Mutations in a nanobody directed at a GIY-YIG nuclease family protein

A tyrosine on a β-strand marks this site on a GIY-YIG nuclease family protein from Bacteroidota, where the strand and a neighbouring helix face a 124-residue nanobody. All structures and binding effects here are computed rather than measured, and they may be mistaken.

Target sequence: MESPEYYIYLIESEASGIWYVGLSQNPEERLLQHNKGKSKFTSGHIPWKLLYTEKAGSIGAARKLEKYYKTSSGKRKLKKKLGR

Starting nanobody: EVQLVESGGGVVQPGGSLRLSCAASGFAVSNAILYWYRQAAGIERELIASIIRSGITVYVDSVKGRFTISRDNSENTMYLQMNSLRAEDTGLYYCTAVPVIIIDPETLIFRHYWGQGTLVTVSS

Modelled complex:
Amino acid sequence: MESPEYYIYLIESEASGIWYVGLSQNPEERLLQHNKGKSKFTSGHIPWKLLYTEKAGSIGAARKLEKYYKTSSGKRKLKKKLGR
Amino acid sequence: EVQLVESGGGVVQPGGSLRLSCAASGFAVSNAILYWYRQAAGIERELIASIIRSGITVYVDSVKGRFTISRDNSENTMYLQMNSLRAEDTGLYYCTAVPVIIIDPETLIFRHYWGQGTLVTVSS
């Protein structure tokens, strides 16, 4: 029996340059949903591009990591990882 | 070095077809998210077609059913088949790619690369 794997993903709006951190079992499919306007928050800033994914494991681990990357410190770490 | 080179643009009458090609180097098309954008004069670039690494495709409504994005892993090339062309499809067409860059076994970063564009003109 295999447990579901969750990923943290980071997308950036091409329209506005803002960042969105989310979690998903499949970040690339989730990106496509964002770009179709399937999410209230992200639909106003399409198109989005995928910048980063990180395997988080369980849903609980993913929620913790998502929370961290939504903070100023977390975003600063992501900028460093992306060479920005 | 990553490069994307578009070809296949040109002038075509309404109702006609064109096939755009985008030869990639520096990464495998199978290991990237691939897009086509277009830009008509005086407006912002528009994402029109996407294919993710698993092969799932998505299109904007204005081209759905008429345009098809595809890739050929052996030729390391992506394509846009454009059928039933209309005057409003006129514009500069860009292929773009987001290759996967592995930082460590559990972490991926993605950088977005753009071709130079190929002009499509649909006129009677």

Numbering runs sequentially along each chain, without an antibody scheme. The binder's CDR2 lies against the target helix carrying E28, E29, L32 and K36, while CDR3 follows the target strand from K49 to K55, which includes that tyrosine, Y52. All mutations are in the binder, and each mutant is built on the best design so far and compared with it.

The first mutant combines V58D and D104T. V58 in CDR2 rests against target L32 and K36, and D104 in CDR3 has no lasting contact. The mutant is predicted to bind more tightly than the start, and both mutations are carried forward. D58 keeps the same neighbours and adds a salt bridge to target K36, although binder I56 leaves target L32. The charge pair probably helps, but its effect is not separated from that of D104T.

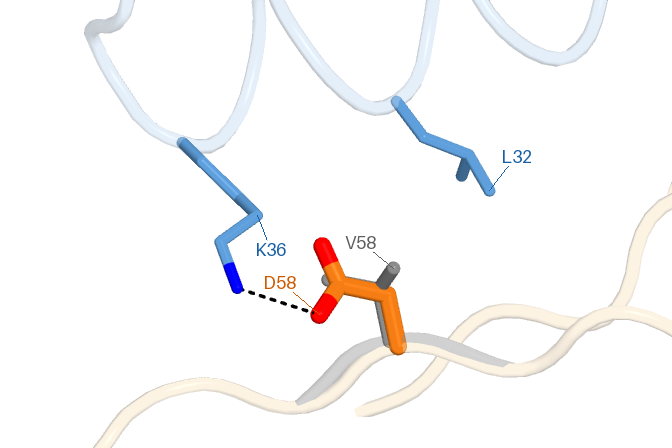
V58D beside target L32 and K36, with the old side chain gray, the new one orange and target residues blue. The close-ups each come from a single predicted structure, whose polar contacts are dashed; a bond that most other predictions lack is treated as absent in the text.

I103E and L108N both lie in CDR3. I103 makes no steady contact, and L108 forms a backbone hydrogen bond with target T53. With these mutations, the complex is expected to be more stable, and both are kept. The backbone bond persists and E103 gains no partner, so the contacts do not explain the gain. Polar side chains may simply suit positions with little to pack against.

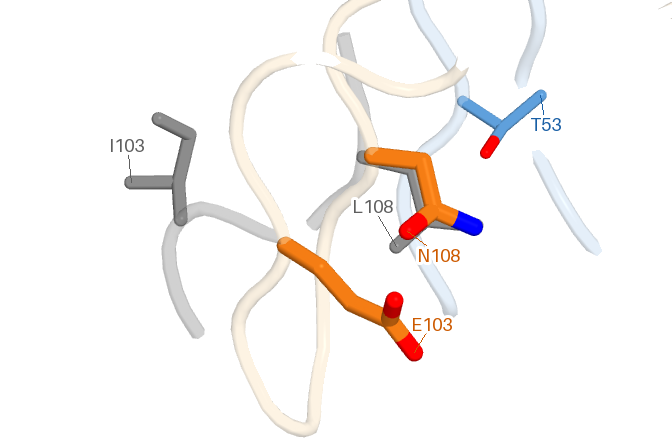
L108N and I103E, shown with target T53.

V98L and E106D alter a CDR3 valine that grazes target L50 and a glutamate that lies against target K55 and pairs with its backbone. If both are applied, predicted binding stays about level, and neither is retained. L98 meets target K49, and binder Y35 bonds to the backbone of target W48. D106 keeps only the backbone bond, and binder F110 leaves target Y52, so gains and losses may cancel.

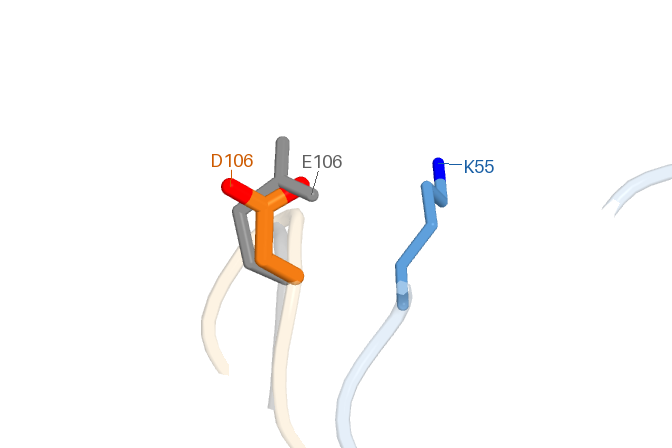
E106D beside target K55.

Y35F removes a hydroxyl from a CDR1 ring that skims target L31, N35 and W48, while I56P replaces a CDR2 residue resting on target E29. The computed change in binding is negligible, and the pair is set aside. F35 sits much as the tyrosine does, P56 only brushes target E29 and L32, and binder I33 reaches target L31. Neither the hydroxyl nor the I56 side chain appears essential.

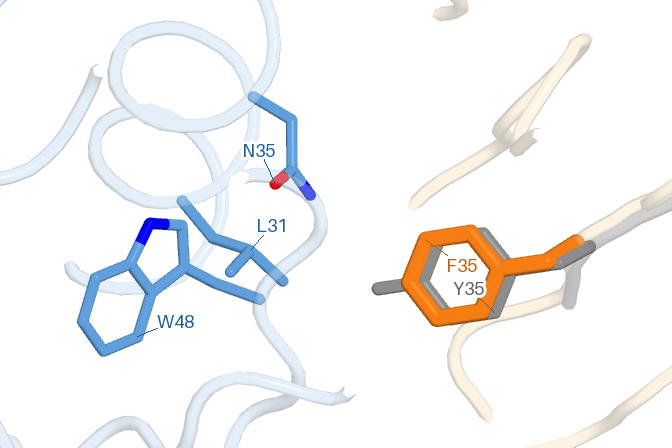
Y35F near target L31, N35 and W48.

N108Y places an aromatic ring on the residue whose backbone pairs with target T53. Against the best design so far, it is predicted to bind worse and is dropped. Y108 keeps that bond and touches target K55, but binder I109 loses target Y52 and binder H112 loses target K49. Accommodating the ring may disturb packing further along the loop.

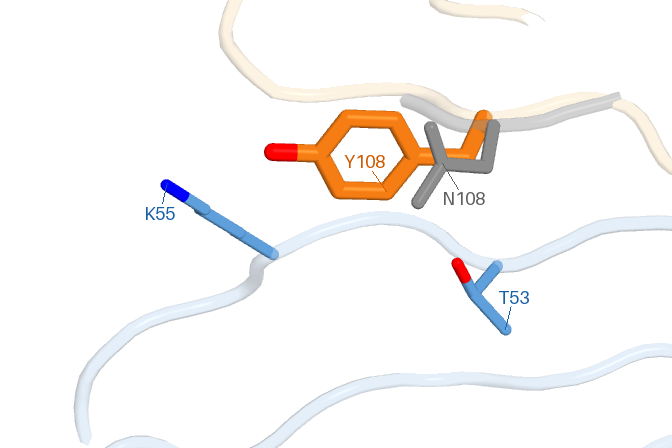
N108Y with target T53 and K55.

R53Y and I56V both lie in CDR2. R53 holds target E28 through packing, a salt bridge and a backbone hydrogen bond, and I56 touches target E29. The modelled interface is far less stable, and the pair is rejected. No reliable pose emerges, so new contacts cannot be assigned. Loss of the arginine is the likelier cause, since position 56 accepts even proline in another mutant.

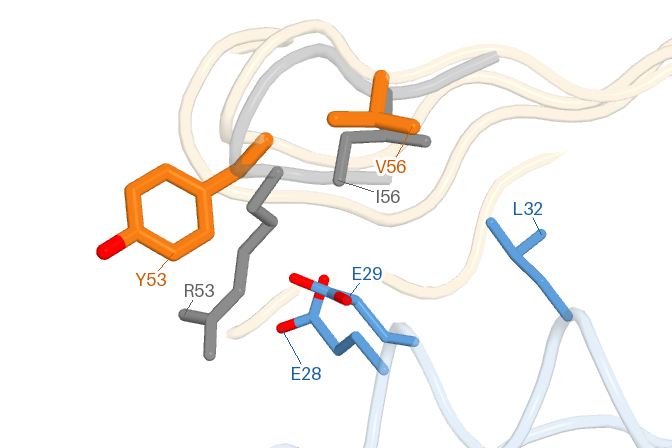
R53Y and I56V laid onto the earlier design's pose, with target E28, E29 and L32.

T107Q lengthens a CDR3 side chain lying against target Y52 and E54. Predicted affinity is on par with the best design so far, so threonine stays. Q107 preserves the packing and adds hydrogen bonds to target Y52 and K81. These may only repay the cost of displacing water and ordering a flexible side chain.

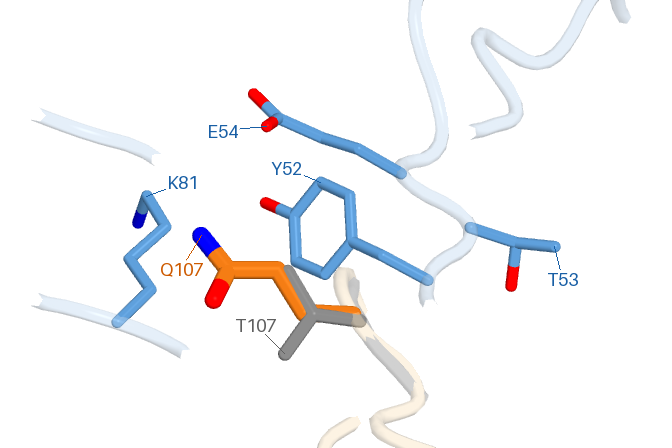
T107Q among target Y52, T53, E54 and K81.

P99A changes a CDR3 proline with no steady contact, and N108L restores leucine opposite target T53. Assuming the binder acquires both, the complex is expected to be about as stable as before, and neither is adopted. A99 finds no partner, L108 keeps the backbone bond, and binder F110 loses target Y52. The tolerance of leucine hints that asparagine is not the main source of the earlier gain, though P99A clouds the comparison.

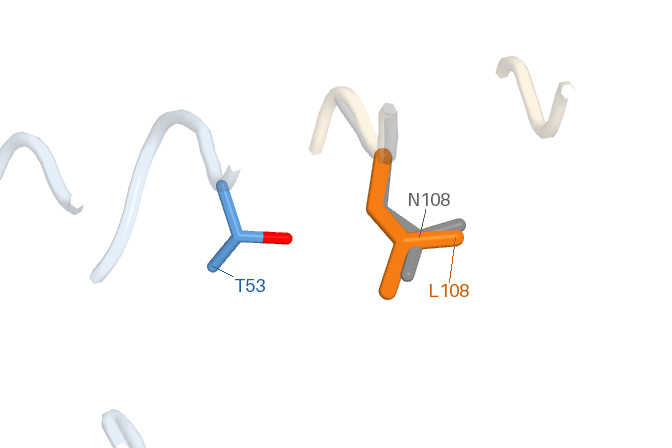
N108L opposite target T53.

S50Y and E106Y introduce tyrosines at a CDR2 serine just within reach of target L32 and at the glutamate paired with target K55. When they are applied, predicted binding falls sharply, and both are discarded. Y50 presses against target L32 and N35, while Y106 retains the glutamate's contacts. Those contacts do not account for the fall, although a large ring at position 50 could crowd the helix.

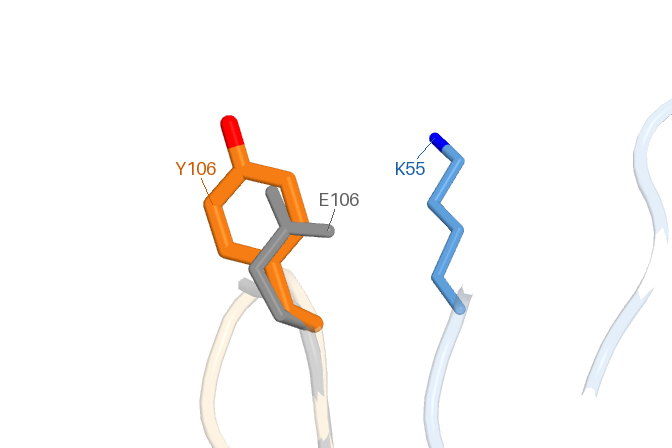
E106Y beside target K55.

I56G removes the side chain resting on target E29, and V98E puts a charge where valine grazes target L50. The computed effect is a large decrease in binding, and neither is kept. The nanobody shifts, with the G56 backbone bonding to target R76, E98 approaching target K75, and binder F110 leaving target Y52. A more flexible CDR2 or a carboxylate beside leucine could each disfavor the original pose.

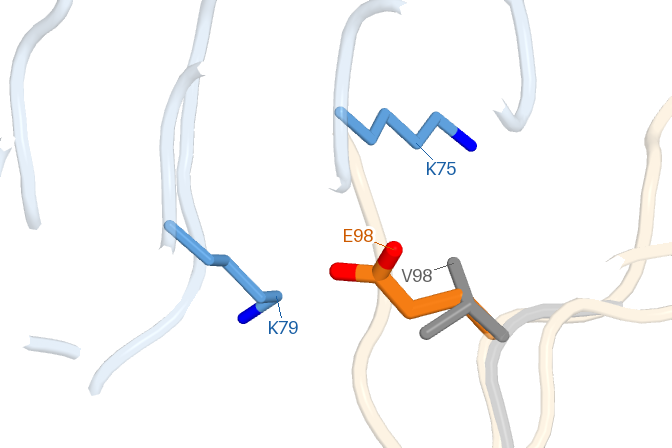
V98E with target K75 and K79, the old binder laid onto the new pose.

T107N and I109W change CDR3 residues that share target Y52, with T107 also touching target E54 and I109 touching target L82. Relative to the best design so far, the mutant is predicted to bind worse and is not retained. N107 hydrogen-bonds to target Y52 but loses E54. W109 keeps its neighbours and bonds to the backbone of target K81, and binder H112 bonds to target E14. The lost packing or the bulk of tryptophan may outweigh these bonds.

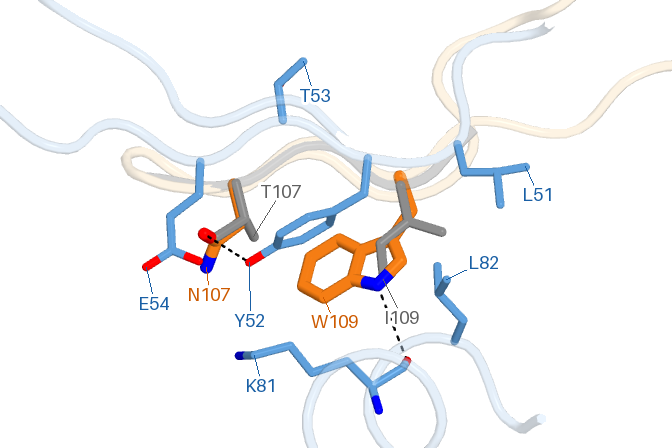
I109W and T107N with target L51, Y52, T53, E54, K81 and L82.

V98S puts a small polar residue in place of the valine at the edge of target L50. The resulting interface is modelled as more stable, and the mutation is carried forward. S98 lightly touches target K49 and L50, binder I33 gains target L31, and binder F110 gives up target Y52. Serine makes little contact itself, so it may act by letting nearby residues settle against the target.

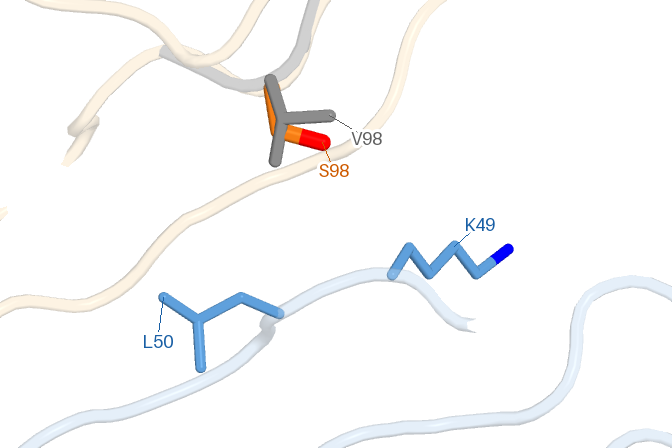
V98S near target K49 and L50.

I33K and I52Y replace isoleucines facing the helix. I33 in CDR1 contacts target E28, L31 and L50, and I52 in CDR2 contacts target E28, E29 and L32. The mutant is predicted to bind far more loosely and is rejected. K33 adds a salt bridge to target E28, but the new tyrosine lies on target L31 and L32, away from the glutamates. Binder Y37 trades target P47 for E14, while binder L47 and I56 lose target N35 and E29, respectively. The larger side chains probably disrupt a close fit.

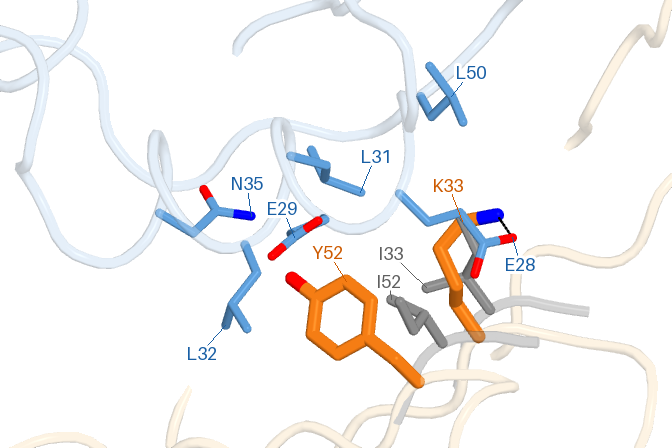
I33K and I52Y with target E28, E29, L31, L32, N35 and L50.

I52V trims the isoleucine lying on target E28, E29 and L32, and E106T shortens the residue against target K55. With both in place, the complex is expected to be about equally stable, so the design is left unchanged. V52 holds target E28 and L32 but not E29, and T106 keeps only its backbone bond. Binder K64 no longer sits near the like charge of target K36, which may offset the lost packing.

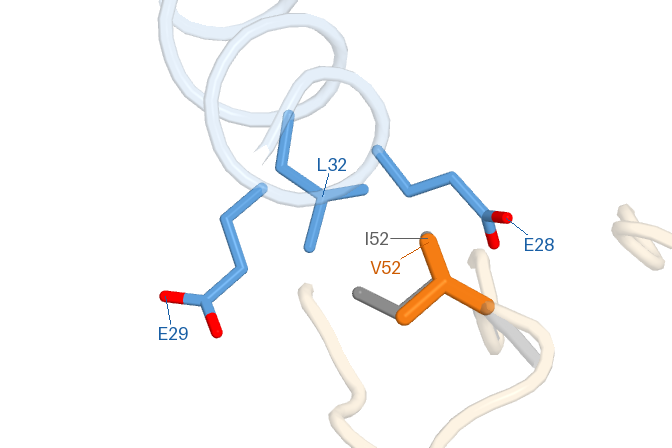
I52V beside target E28, E29 and L32.

I52K alone brings a positive charge to the same contact with target E28, E29 and L32. If it is applied, predicted binding drops steeply, so isoleucine stays. The mutant cannot be placed on the target with confidence. Despite the nearby glutamates, this position seems to need a compact nonpolar group against the leucine and the carbon stems of the acidic side chains.

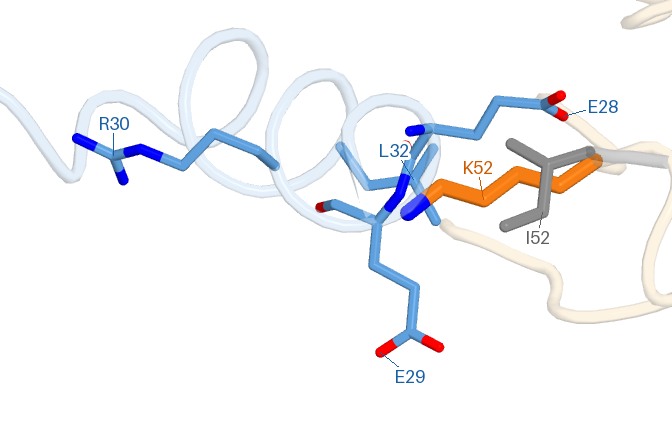
I52K laid onto the earlier design's pose, with target E28, E29, R30 and L32.

I109M substitutes an unbranched side chain for the isoleucine against target Y52 and L82. No appreciable change in binding is computed, and it is not adopted. M109 maintains those contacts and also reaches target K81, which suggests that this patch accepts more than one hydrophobic shape.

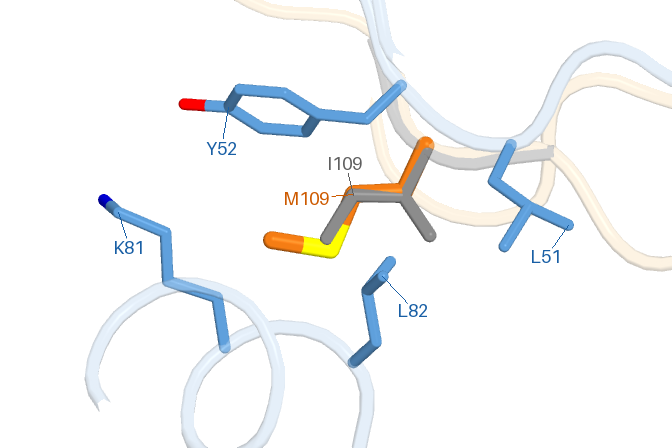
I109M among target L51, Y52, K81 and L82.

I56H and I109L alter the CDR2 contact with target E29 and the CDR3 contact with target Y52 and L82. Compared with the best design so far, the mutant is predicted to bind about equally well and is set aside. H56 hydrogen-bonds to target E29 and touches L32, while L109 keeps the isoleucine's partners. The new bond may add little because it competes with water.

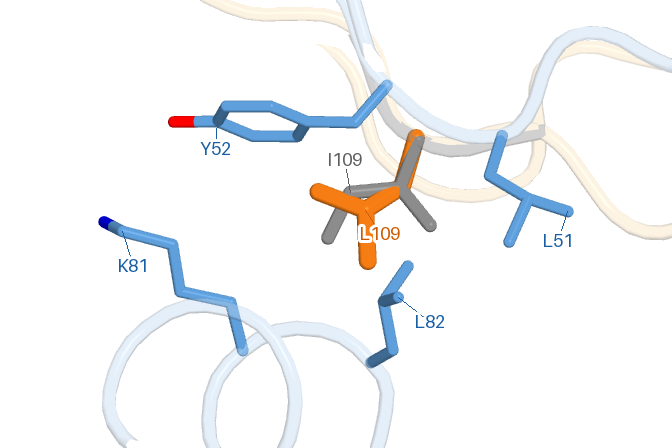
I109L among target L51, Y52, K81 and L82.

P105I and F110P remove one CDR3 proline and introduce another. P105 skims target K55, whereas F110 lies on target L50 and L51 and pairs with the L51 backbone. The predicted interface is much less stable, and both are rejected. In a shifted pose, P110 has no steady contact, I105 meets target K81, and binder Y35 engages target L31, K49 and L50. Binder D58 loses its salt bridge and E106 its backbone bond. Proline lacks both the ring and an amide hydrogen for strand pairing, making F110P the likelier cause, though it is not tested alone.

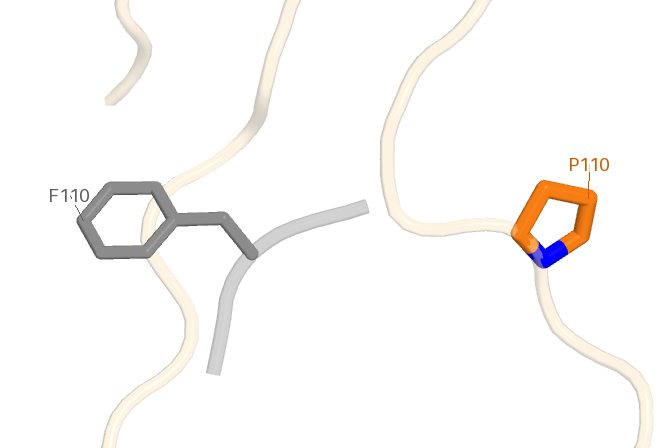
F110P, with the old binder laid onto the new pose and no target residue close enough to draw.

The best design overall carries V58D, V98S, I103E, D104T and L108N. Its modelled interface is confident, and it is predicted to bind far better than the start.

Final nanobody: EVQLVESGGGVVQPGGSLRLSCAASGFAVSNAILYWYRQAAGIERELIASIIRSGITDYVDSVKGRFTISRDNSENTMYLQMNSLRAEDTGLYYCTASPVIIETPETNIFRHYWGQGTLVTVSS

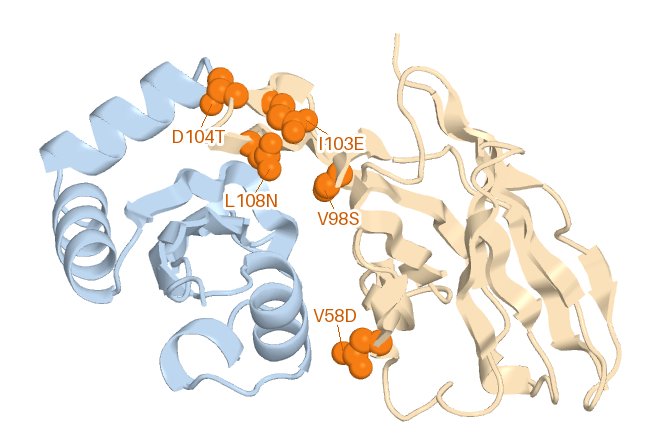
The whole final complex, with the target pale blue, the binder pale orange and side chains that differ from the start as orange spheres.

The predictions favor a binder that pairs with the target strand and fits closely against the helix. Along the strand, binder positions 106, 108 and 110 bond through their backbones to target K55, T53 and L51. F110 adds hydrophobic packing, and position 109 suits isoleucine, leucine or methionine against target Y52 and L82. At the helix, the favored binder has isoleucine at 33, isoleucine or valine at 52, arginine at 53 facing target E28, and aspartate at 58 facing target K36. Serine is preferred at 98, and polar residues suit 103 and 104.

The predictions argue against lysine at binder position 52 and tyrosine at 108. Less certainly, because the mutations come in pairs, they also disfavor tyrosine at 50, 52 or 53, glutamate at 98, tryptophan at 109 and proline at 110. Extra hydrogen bonds from positions 56 and 107 bring no evident predicted benefit, so preserving the backbone pairing and the compact fit at the helix appears to matter more.